A binder for this FLYWCH-type domain-containing protein from Tubulinosematidae faces a mixed surface. Lysines, acidic groups and a polar loop lie beside strands that offer both nonpolar side chains and backbone hydrogen-bonding groups. The chemical problem is to cover the nonpolar parts while compensating each polar group for the water it loses.

Target sequence: MKEELLKLYSLKNRELMVYDEYIYGFDKNNKHNRSWRCKIKGCKGRLYTDYEDKDVIKTVSHDHDPIPLEVAHIMIINKLRGLI

Starting binder, a nanobody: QVQLQESGGGLVQAGGSLRLSCAASGSTFGLDQMGWYRQAPGKQRELVAAIYDDGRIRYANSVKGRFTISRDNAANTVYLQMNSLKPEDTAVYYCNVYQGVSEDDFRQYWGQGTQVTVSS

A model of the two together, with the target as the first chain:
Amino acid sequence: MKEELLKLYSLKNRELMVYDEYIYGFDKNNKHNRSWRCKIKGCKGRLYTDYEDKDVIKTVSHDHDPIPLEVAHIMIINKLRGLI
Amino acid sequence: QVQLQESGGGLVQAGGSLRLSCAASGSTFGLDQMGWYRQAPGKQRELVAAIYDDGRIRYANSVKGRFTISRDNAANTVYLQMNSLKPEDTAVYYCNVYQGVSEDDFRQYWGQGTQVTVSS
């Protein structure tokens, strides 16, 4: 569902987060939460989650439309790898 | 610091309605996500509904179409209108708020909880 957090992994096993048909790479741990950055180069989109990656705290708007085909692609790869 | 006070819980028959309120007080700048979680005995706390400062809303699947979340930013208050209540909605309902303390860092606050009991 596009309104739920879905944790996935890149081919190099880096954390990815899918939310609202956007893909984010992990950015950093902050004092109280985790930060994520849009994977599209140059996009200002951001996502903030709690430390358990269960709550969506805030999003910052993207410079592009949702990317459902790219989301579907990475989900298929993760399913074939047995990660979801 | 932010203090949260819930109200509006109680005992109601199945099919009835309740309206929960949660007022934030104290240093209430930068409130981003406001929402409601619930916890039934022996179960994990679960998200019921969340509303964001940009107006986006999330609902748990189990409450979609029956519950409505809203917020009054001037009053720093979030509401949960609960209609068509079922016995399985029986739980302690907790107000939850995230406050931006910097651009990237958000501190979480919880209320004390308000009991909702739905009799059959």
């Amino acid at each position: 569902m596009k309104e739920e957090l879905l944790k996935l992994y890149s081919l190099k096993n880096r954390e990815l987060m899918v939310y609202d048909e956007y893909i984010y790479g992990f950015d950093k741990n902050n004092k109280h939460n985790r930060s994520w950055r849009c994977k599209i180069k140059g996009c200002k989109g951001r996502l903030y989650t709690d430390y358990e990656d269960k709550d969506v705290i805030k999003t910052v708007s993207h410079d592009h439309d949702p990317i459902p085909l790219e989301v579907a692609h990475i989900m298929i790869i993760n399913k074939l790898r047995g990660l979801i | 610091q932010v203090q949260l006070q819930e109200s509006g819980g109680g005992l109601v028959q199945a099919g009835g309605s309740l309206r929960l309120s949660c007022a934030a007080s104290g240093s209430t700048f930068g409130l981003d996500q406001m929402g409601w979680y619930r916890q039934a005995p022996g179960k994990q706390r679960e998200l019921v509904a969340a509303i964001y400062d940009d107006g986006r809303i999330r609902y748990a699947n189990s409450v979609k179409g029956r519950f409505t979340i809203s917020r009054d930013n001037a009053a720093n208050t979030v509401y949960l209108q609960m209609n068509s209540l079922k016995p399985e909605d029986t739980a302690v309902y907790y107000c939850n708020v995230y406050q931006g303390v910097s651009e990237d860092d958000f501190r979480q606050y919880w209320g004390q909880g308000t009991q909702v009991t739905v009799s059959s």

All structures and binding outcomes here are computational predictions, and none comes from an assay. Numbering runs sequentially along each chain, not by an antibody scheme. Each design mutates the incumbent, the best binder so far, whose three recognition loops are CDR1, CDR2 and CDR3.

## Design 1: Asp32Glu/Tyr98Ala

Asp32 in CDR1 forms a salt bridge with target Lys58, while Tyr98 in CDR3 hydrogen-bonds to target Asp55 and rests against it and Ile57. Predicted affinity for the variant falls sharply, and no reliable pose emerges. Glutamate keeps the charge, so losing the aromatic cover is a plausible cause, though the mutations are not separated.

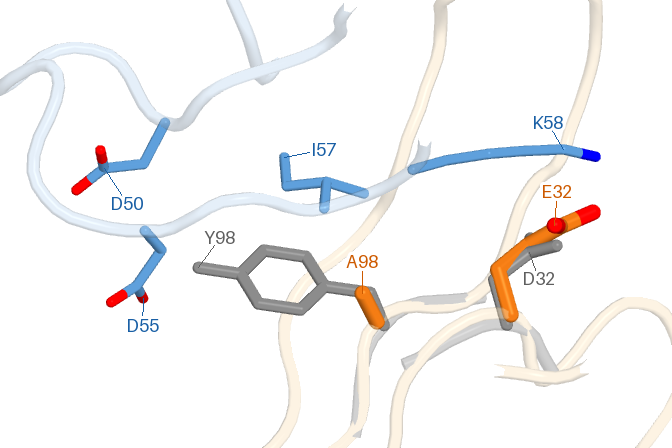
Tyr98Ala/Asp32Glu near target Asp55, Ile57 and Lys58, with old side chains gray, new ones orange and target residues blue. Only one of the repeated predictions is pictured each time, with dashes for its possible hydrogen bonds; the text goes by what most predictions agree on, which may be fewer bonds.

## Design 2: Arg56Ala/Glu103Leu/Arg107Tyr

Arg56 in CDR2 hydrogen-bonds to target Thr59. In CDR3, Glu103 grazes target Tyr48 and Arg107 grazes target His32. Modelled binding is greatly diminished, with no dependable placement. Three charges vanish together, obscuring the cause.

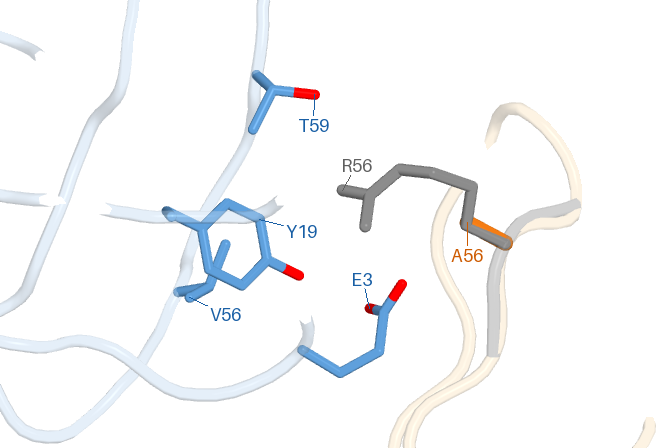
Arg56Ala near target Val56 and Thr59.

## Design 3: Arg56Tyr/Arg107Tyr

The same two arginines, beside target Thr59 and His32, both become aromatic. The prediction is that binding drops steeply, again without a settled pose. Tyr107 is common to this design and the previous one, which makes it suspect without isolating it.

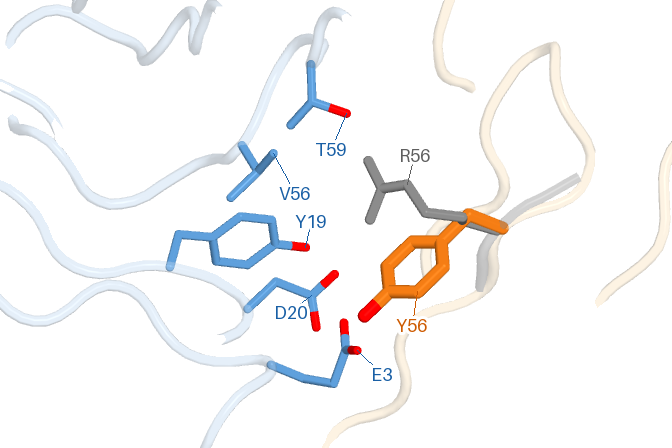
Arg56Tyr near target Asp20, Val56 and Thr59.

## Design 4: Asp32Trp/Asp53Trp

Asp32 pairs with target Lys58, which Asp53 in CDR2 only brushes. Under these mutations, predicted binding is much worse and the pose is unresolved. Two indole rings may be too bulky beside one lysine.

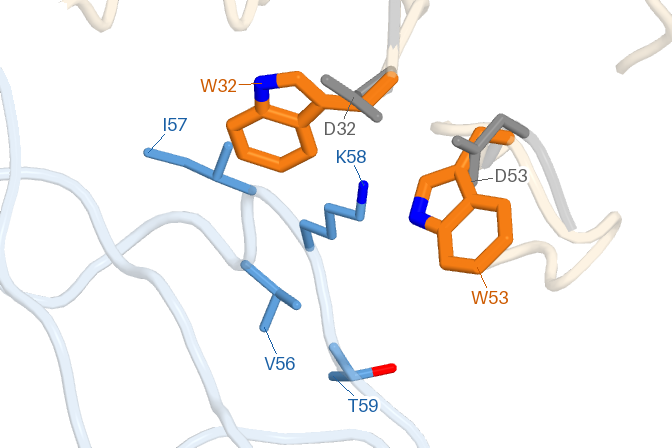
Asp32Trp/Asp53Trp near target Ile57, Lys58 and Thr59.

## Design 5: Asp32Tyr/Asp105Ile

Besides the Asp32 salt bridge, this design alters Asp105 in CDR3, which lies against target Asn30, Lys31 and His32 and hydrogen-bonds to the histidine's backbone and side chain. Predicted affinity goes far down, leaving no credible complex. Isoleucine cannot supply side-chain hydrogen bonds, and tyrosine may crowd position 32.

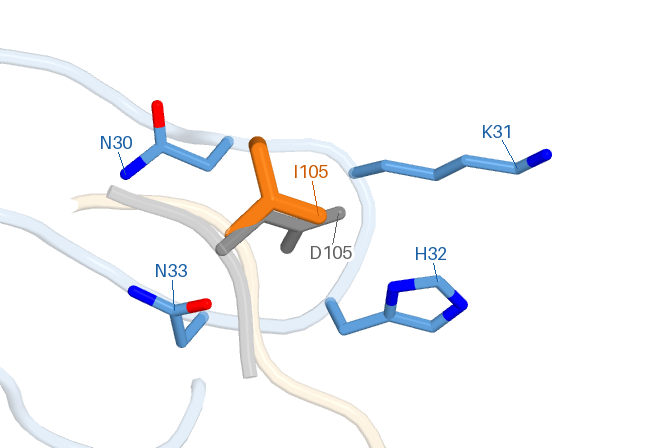
Asp105Ile near target Asn30, Lys31 and His32.

## Design 6: Asp32Ala/Arg107Glu

Here the Asp32 salt bridge to target Lys58 and the glancing contact of Arg107 with target His32 are examined. Computed binding is enhanced, and this design becomes the incumbent.

Ala32 now packs against target Lys58 and Glu107 against target His32, while binder Asp104 loses its packing on target Lys28 but keeps their salt bridge. The ion pair at position 32 is thus dispensable in this setting. A small residue may fit better there, or an acid at 107 may suit the lysine-bearing target loop.

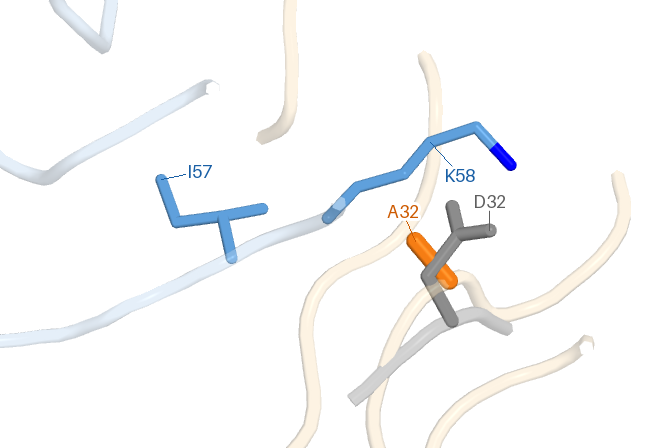
Asp32Ala near target Ile57 and Lys58.

## Design 7: Arg56Ser/Phe106Ile

Arg56 now pairs with target Asp20 as well as bonding to Thr59. Phe106 in CDR3 sits against target Tyr48, Ile57 and Lys58, its backbone bonded to target Asn33. Predicted binding is far down, with no trustworthy pose. Branched isoleucine may be unable to reproduce the ring's broad contact, although serine also shortens the reach of position 56.

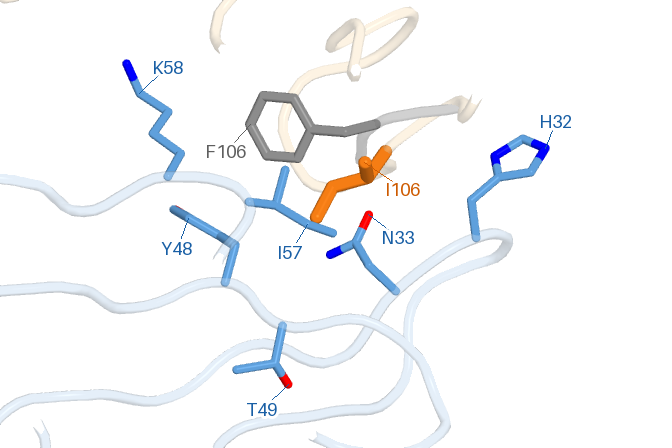
Phe106Ile near target Asn33, Tyr48, Ile57 and Lys58.

## Design 8: Asp54Glu/Asp105Thr

Asp54 in CDR2 skims target Thr59, and Asp105 engages the target's Asn30–His32 loop. With these mutations, modelled binding is much worse and no firm pose is found. Threonine is polar but lacks the carboxylate, probably a greater change than lengthening a peripheral acid.

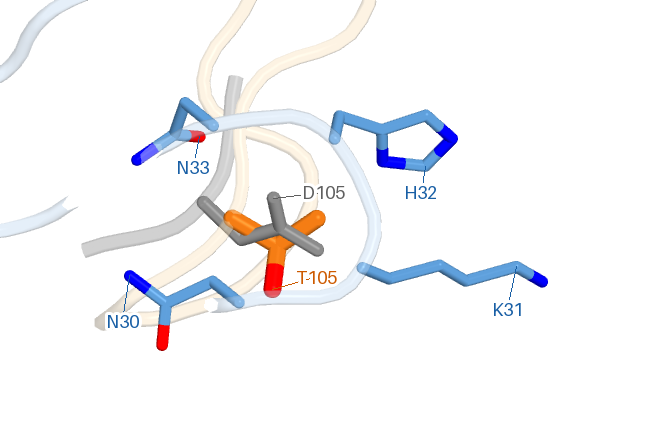
Asp105Thr near target Asn30, Lys31 and His32.

## Design 9: Gln33Phe/Asp105Gln

Gln33 in CDR1 hydrogen-bonds to the backbone of target Val56, and Asp105 holds target His32. Predicted affinity falls heavily, and the placement is uncertain. A longer, neutral amide may miss the aspartate's bonding geometry, or phenylalanine may crowd the strand.

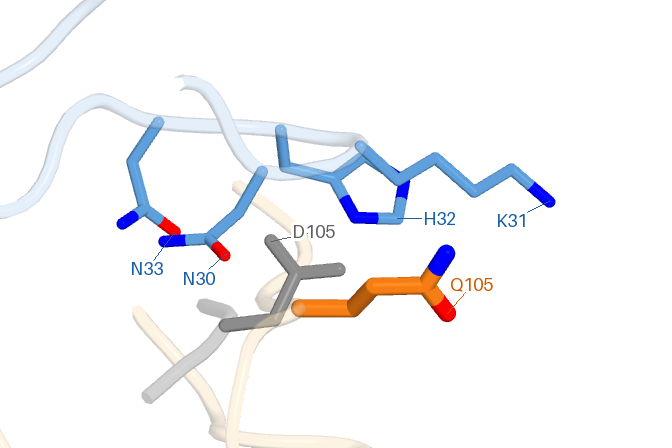
Asp105Gln near target Asn30, Lys31 and His32.

## Design 10: Tyr52Ile/Asp104Leu/Glu107His

Tyr52 in CDR2 covers target Val56, Ile57 and Lys58 and bonds to the valine's backbone. Asp104 in CDR3 pairs with target Lys28, touches Tyr48 and makes backbone hydrogen bonds to Asn30 and Asn33. Glu107 rests on target His32. Computed binding is severely diminished, with no convincing pose. Leucine may suit the polar surroundings of position 104 poorly, but three contacts change at once.

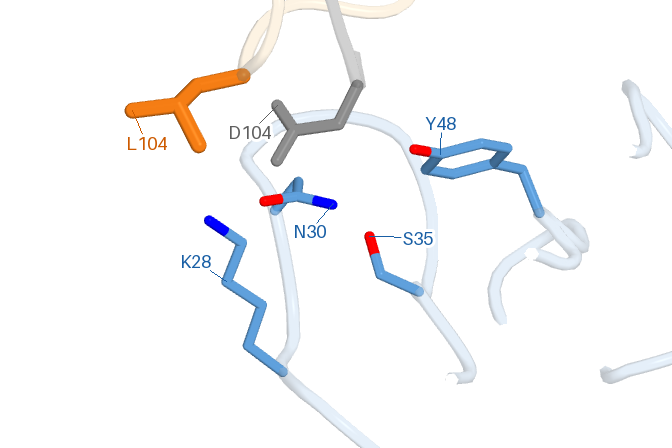
Asp104Leu near target Lys28, Asn30 and Tyr48.

## Design 11: Gln33Val/Tyr52Gln

Gln33 and Tyr52 both hydrogen-bond to the backbone of target Val56, and the tyrosine also lies along that strand. The prediction is that binding goes up, making this the new incumbent.

Val33 and Gln52 both pack against target Lys58, and Gln52 bonds to the backbone of target Thr59. Binder Arg56 gains packing and a backbone bond at target Thr59, while binder Arg58 gains a bond to the backbone of target Val56. In exchange, Ala32 loses its packing on target Lys58, and binder Tyr37 and Tyr98 lose their hydrogen bonds to target Asp55. The smaller pair appears to let CDR2 settle along the strand, though neither mutation can be credited alone.

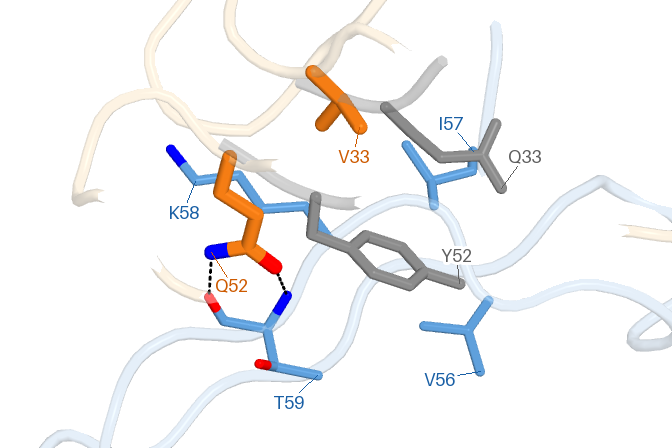
Tyr52Gln/Gln33Val near target Val56, Ile57, Lys58 and Thr59.

## Design 12: Arg56Tyr/Asp104Ser

Arg56 now bonds to target Thr59 and stretches along Val60 and Ser61. Asp104 packs against target Lys28 and Tyr48, with a salt bridge to the first and a hydrogen bond to the second. Under these mutations, predicted binding is about the same, and the incumbent stays.

Tyr56 only brushes target Asp20 and Thr59. Ser104 gives up the salt bridge and the bond to target Tyr48, but keeps its packing there and its backbone bonds to target Asn30 and Asn33. Neither original charge seems essential in this background.

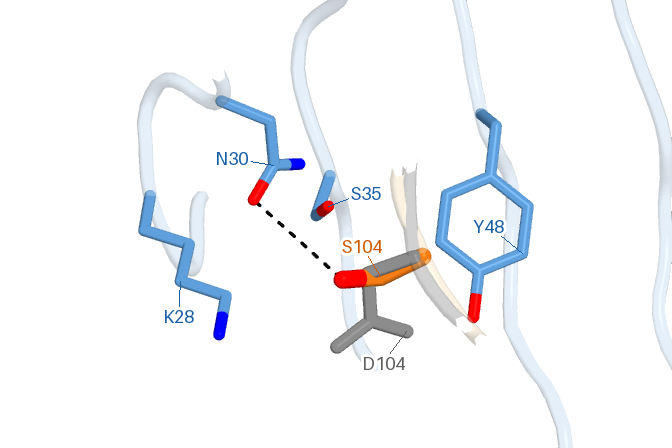
Asp104Ser near target Lys28, Asn30 and Tyr48.

## Design 13: Tyr98Ile/Val101Ile/Asp104Glu

Within CDR3, Tyr98 rests on target Ile57, Val101 grazes target His32, and Asp104 sits between target Lys28 and Tyr48. Predicted affinity drops sharply, without a reliable pose. Keeping the charge at 104 is not enough here. The longer acid may fit badly, or the ring at 98 may be missed.

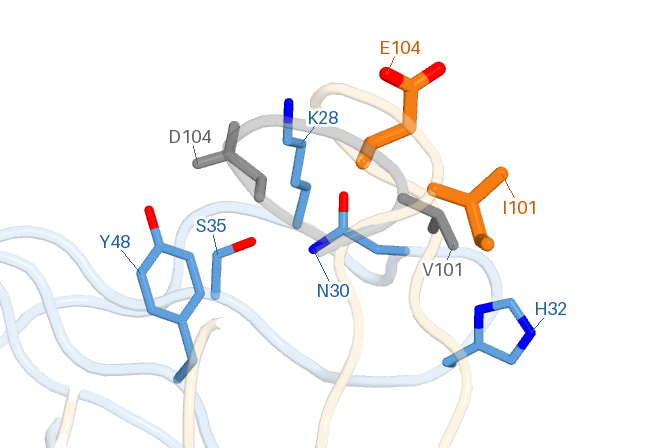
Asp104Glu/Val101Ile near target Lys28, His32 and Tyr48.

## Design 14: Arg56Leu/Val101Tyr/Glu107Asn

Arg56 follows target Thr59 to Ser61, while Val101 lightly touches target His32 and Glu107 packs against it. Modelled binding is greatly diminished and the complex is poorly defined. Since Arg56 could be replaced in design 12, the changes near the histidine may matter, but the contacts do not settle this.

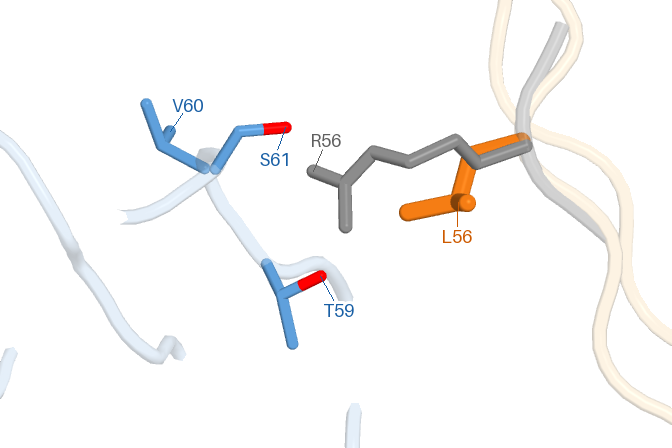
Arg56Leu near target Thr59, Val60 and Ser61.

## Design 15: Arg58Ser/Tyr98Gln

Arg58 in CDR2 lies against target Val56 and bonds to the backbone there and at Ile57, the residue that Tyr98 covers. The forecast is for far weaker binding, with no dependable pose. Serine probably cannot reach those backbone groups, and glutamine offers no aromatic face.

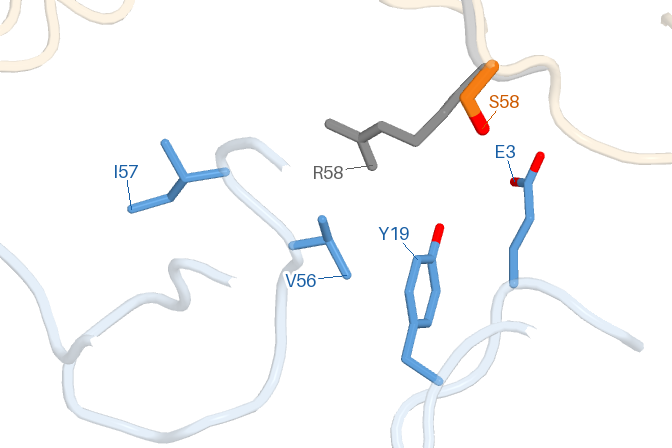
Arg58Ser near target Val56 and Ile57.

## Design 16: Tyr59Leu/Asp104Thr

Tyr59 in CDR2 hardly touches target Glu3, whereas Asp104 engages target Lys28, Asn30, Asn33 and Tyr48. With these mutations, predicted binding is much worse.

Leu59 stays marginal, and Thr104 keeps the same contacts that serine did, so the lost salt bridge alone is an unlikely explanation. Binder Arg56 loses its packing on target Thr59, and binder Arg58 its bond to the backbone of target Ile57. Leucine may unsettle CDR2, or threonine's branch may fit poorly.

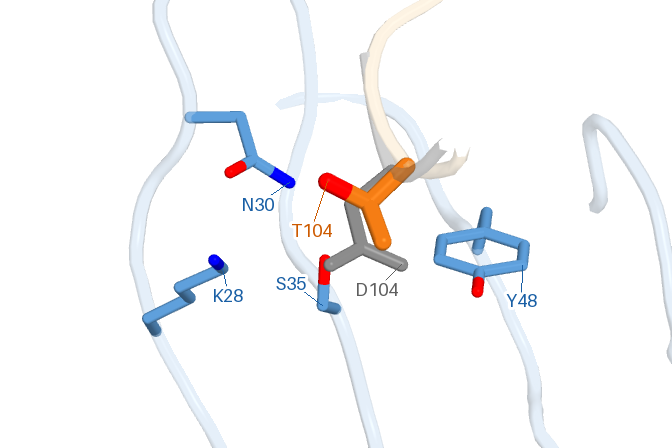
Asp104Thr near target Lys28, Asn30 and Tyr48.

## Design 17: Ala32Ser/Arg56Lys/Gln108Pro

Ala32 now only skims target Lys58, Arg56 runs along target Thr59 to Ser61, and Gln108 in CDR3 has no steady partner. Predicted affinity goes up, and all three mutations pass into the incumbent.

Ser32 remains peripheral, Lys56 trades the arginine's contacts for a hydrogen bond to target Ser61, and Pro108 packs against target His32. Binder Asp104 also comes near target Asp27, a potentially repulsive pairing. Proline may help by adding contact and stiffening CDR3, but its effect is not isolated.

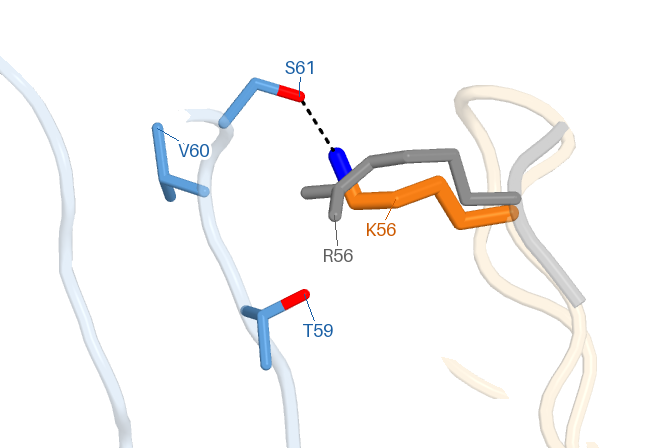
Arg56Lys near target Thr59, Val60 and Ser61.

## Design 18: Asp105Glu/Phe106Tyr/Glu107Met

Here three consecutive CDR3 residues are examined. Asp105 bonds to target His32, Phe106 lies against target Tyr48, Ile57 and Lys58, and Glu107 rests on the histidine. Computed binding is greatly diminished.

Glu105 bonds to the backbone of target Lys31 and His32 but loses the bond to the histidine side chain. Tyr106 keeps the ring's contacts and adds a hydrogen bond to target Lys58, which also gains a salt bridge from binder Asp53. Met107 still touches target His32. These contacts do not readily explain so large a loss, though the altered bonding at 105 or the missing acid at 107 may contribute.

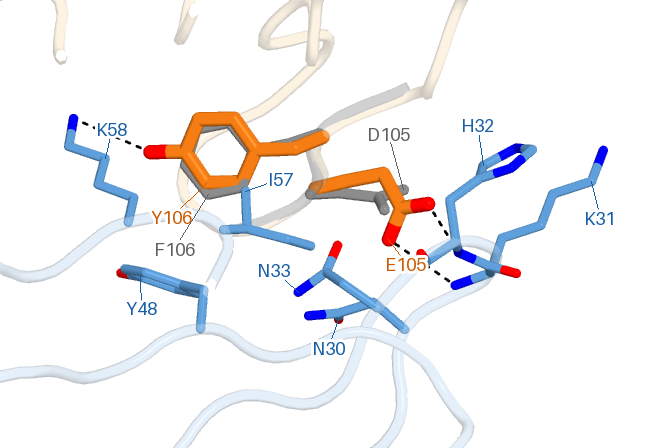
Phe106Tyr/Asp105Glu near target Lys31, His32, Tyr48 and Lys58.

## Design 19: Arg58Ala/Asp105Arg

Arg58 holds the backbone of target Val56 and Ile57, and Asp105 holds the target's Asn30–His32 loop. Predicted binding is far down, with no credible pose. Alanine removes the hydrogen-bond donors at one site, while arginine brings positive charge beside target Lys31 at the other, and either could be costly.

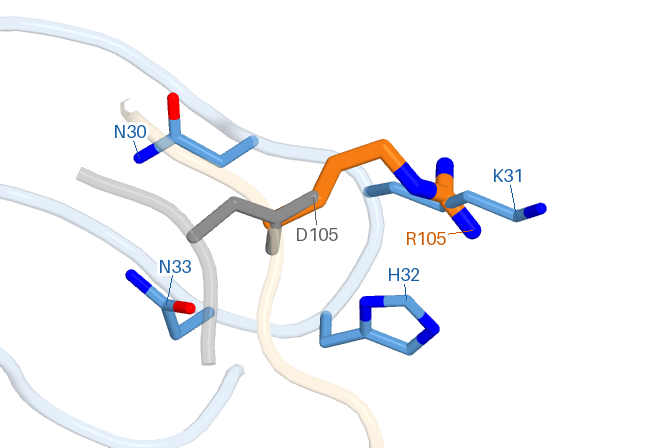
Asp105Arg near target Asn30, Lys31 and His32.

## What the target asks of a binder

The best binder is design 17, with a confidently modelled interface and predicted binding far better than at the start. It carries Asp32Ser/Gln33Val/Tyr52Gln/Arg56Lys/Arg107Glu/Gln108Pro.

Final sequence: QVQLQESGGGLVQAGGSLRLSCAASGSTFGLSVMGWYRQAPGKQRELVAAIQDDGKIRYANSVKGRFTISRDNAANTVYLQMNSLKPEDTAVYYCNVYQGVSEDDFEPYWGQGTQVTVSS

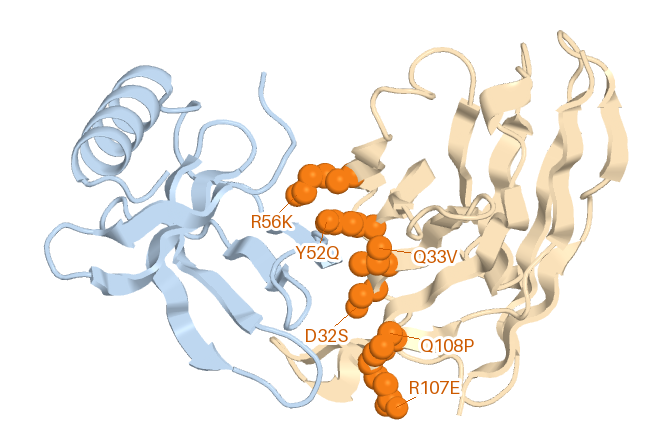
The whole final complex, with the target pale blue, the binder pale orange and side chains that differ from the start as orange spheres.

The predictions favor a grip on two regions. Around the target's polar loop, binder Asp105 bonds to His32, with Glu107 and Pro108 packed against the same residue. Binder Phe106 supplies a ring against target Tyr48, Ile57 and Lys58. Position 104 bonds through its backbone and appears to prefer a short, polar side chain, aspartate or serine.

Along the target's Val56–Ser61 strand, the predictions favor backbone hydrogen bonds from binder Gln52 and Arg58, a compact Val33 against target Lys58, and an aromatic Tyr98 on target Ile57. A small residue suits binder position 32, while position 56 accepts lysine and appears more tolerant. At the edge, framework Lys64 pairs with target Glu3.

The changes to avoid are bulk at position 32 and replacement of Arg58, Tyr98, Asp105 or Phe106. Every design that makes one has much worse predicted binding, although each also carries other mutations, so these preferences remain inferences. Extra salt bridges and hydrogen bonds do not by themselves assure a better prediction at this site.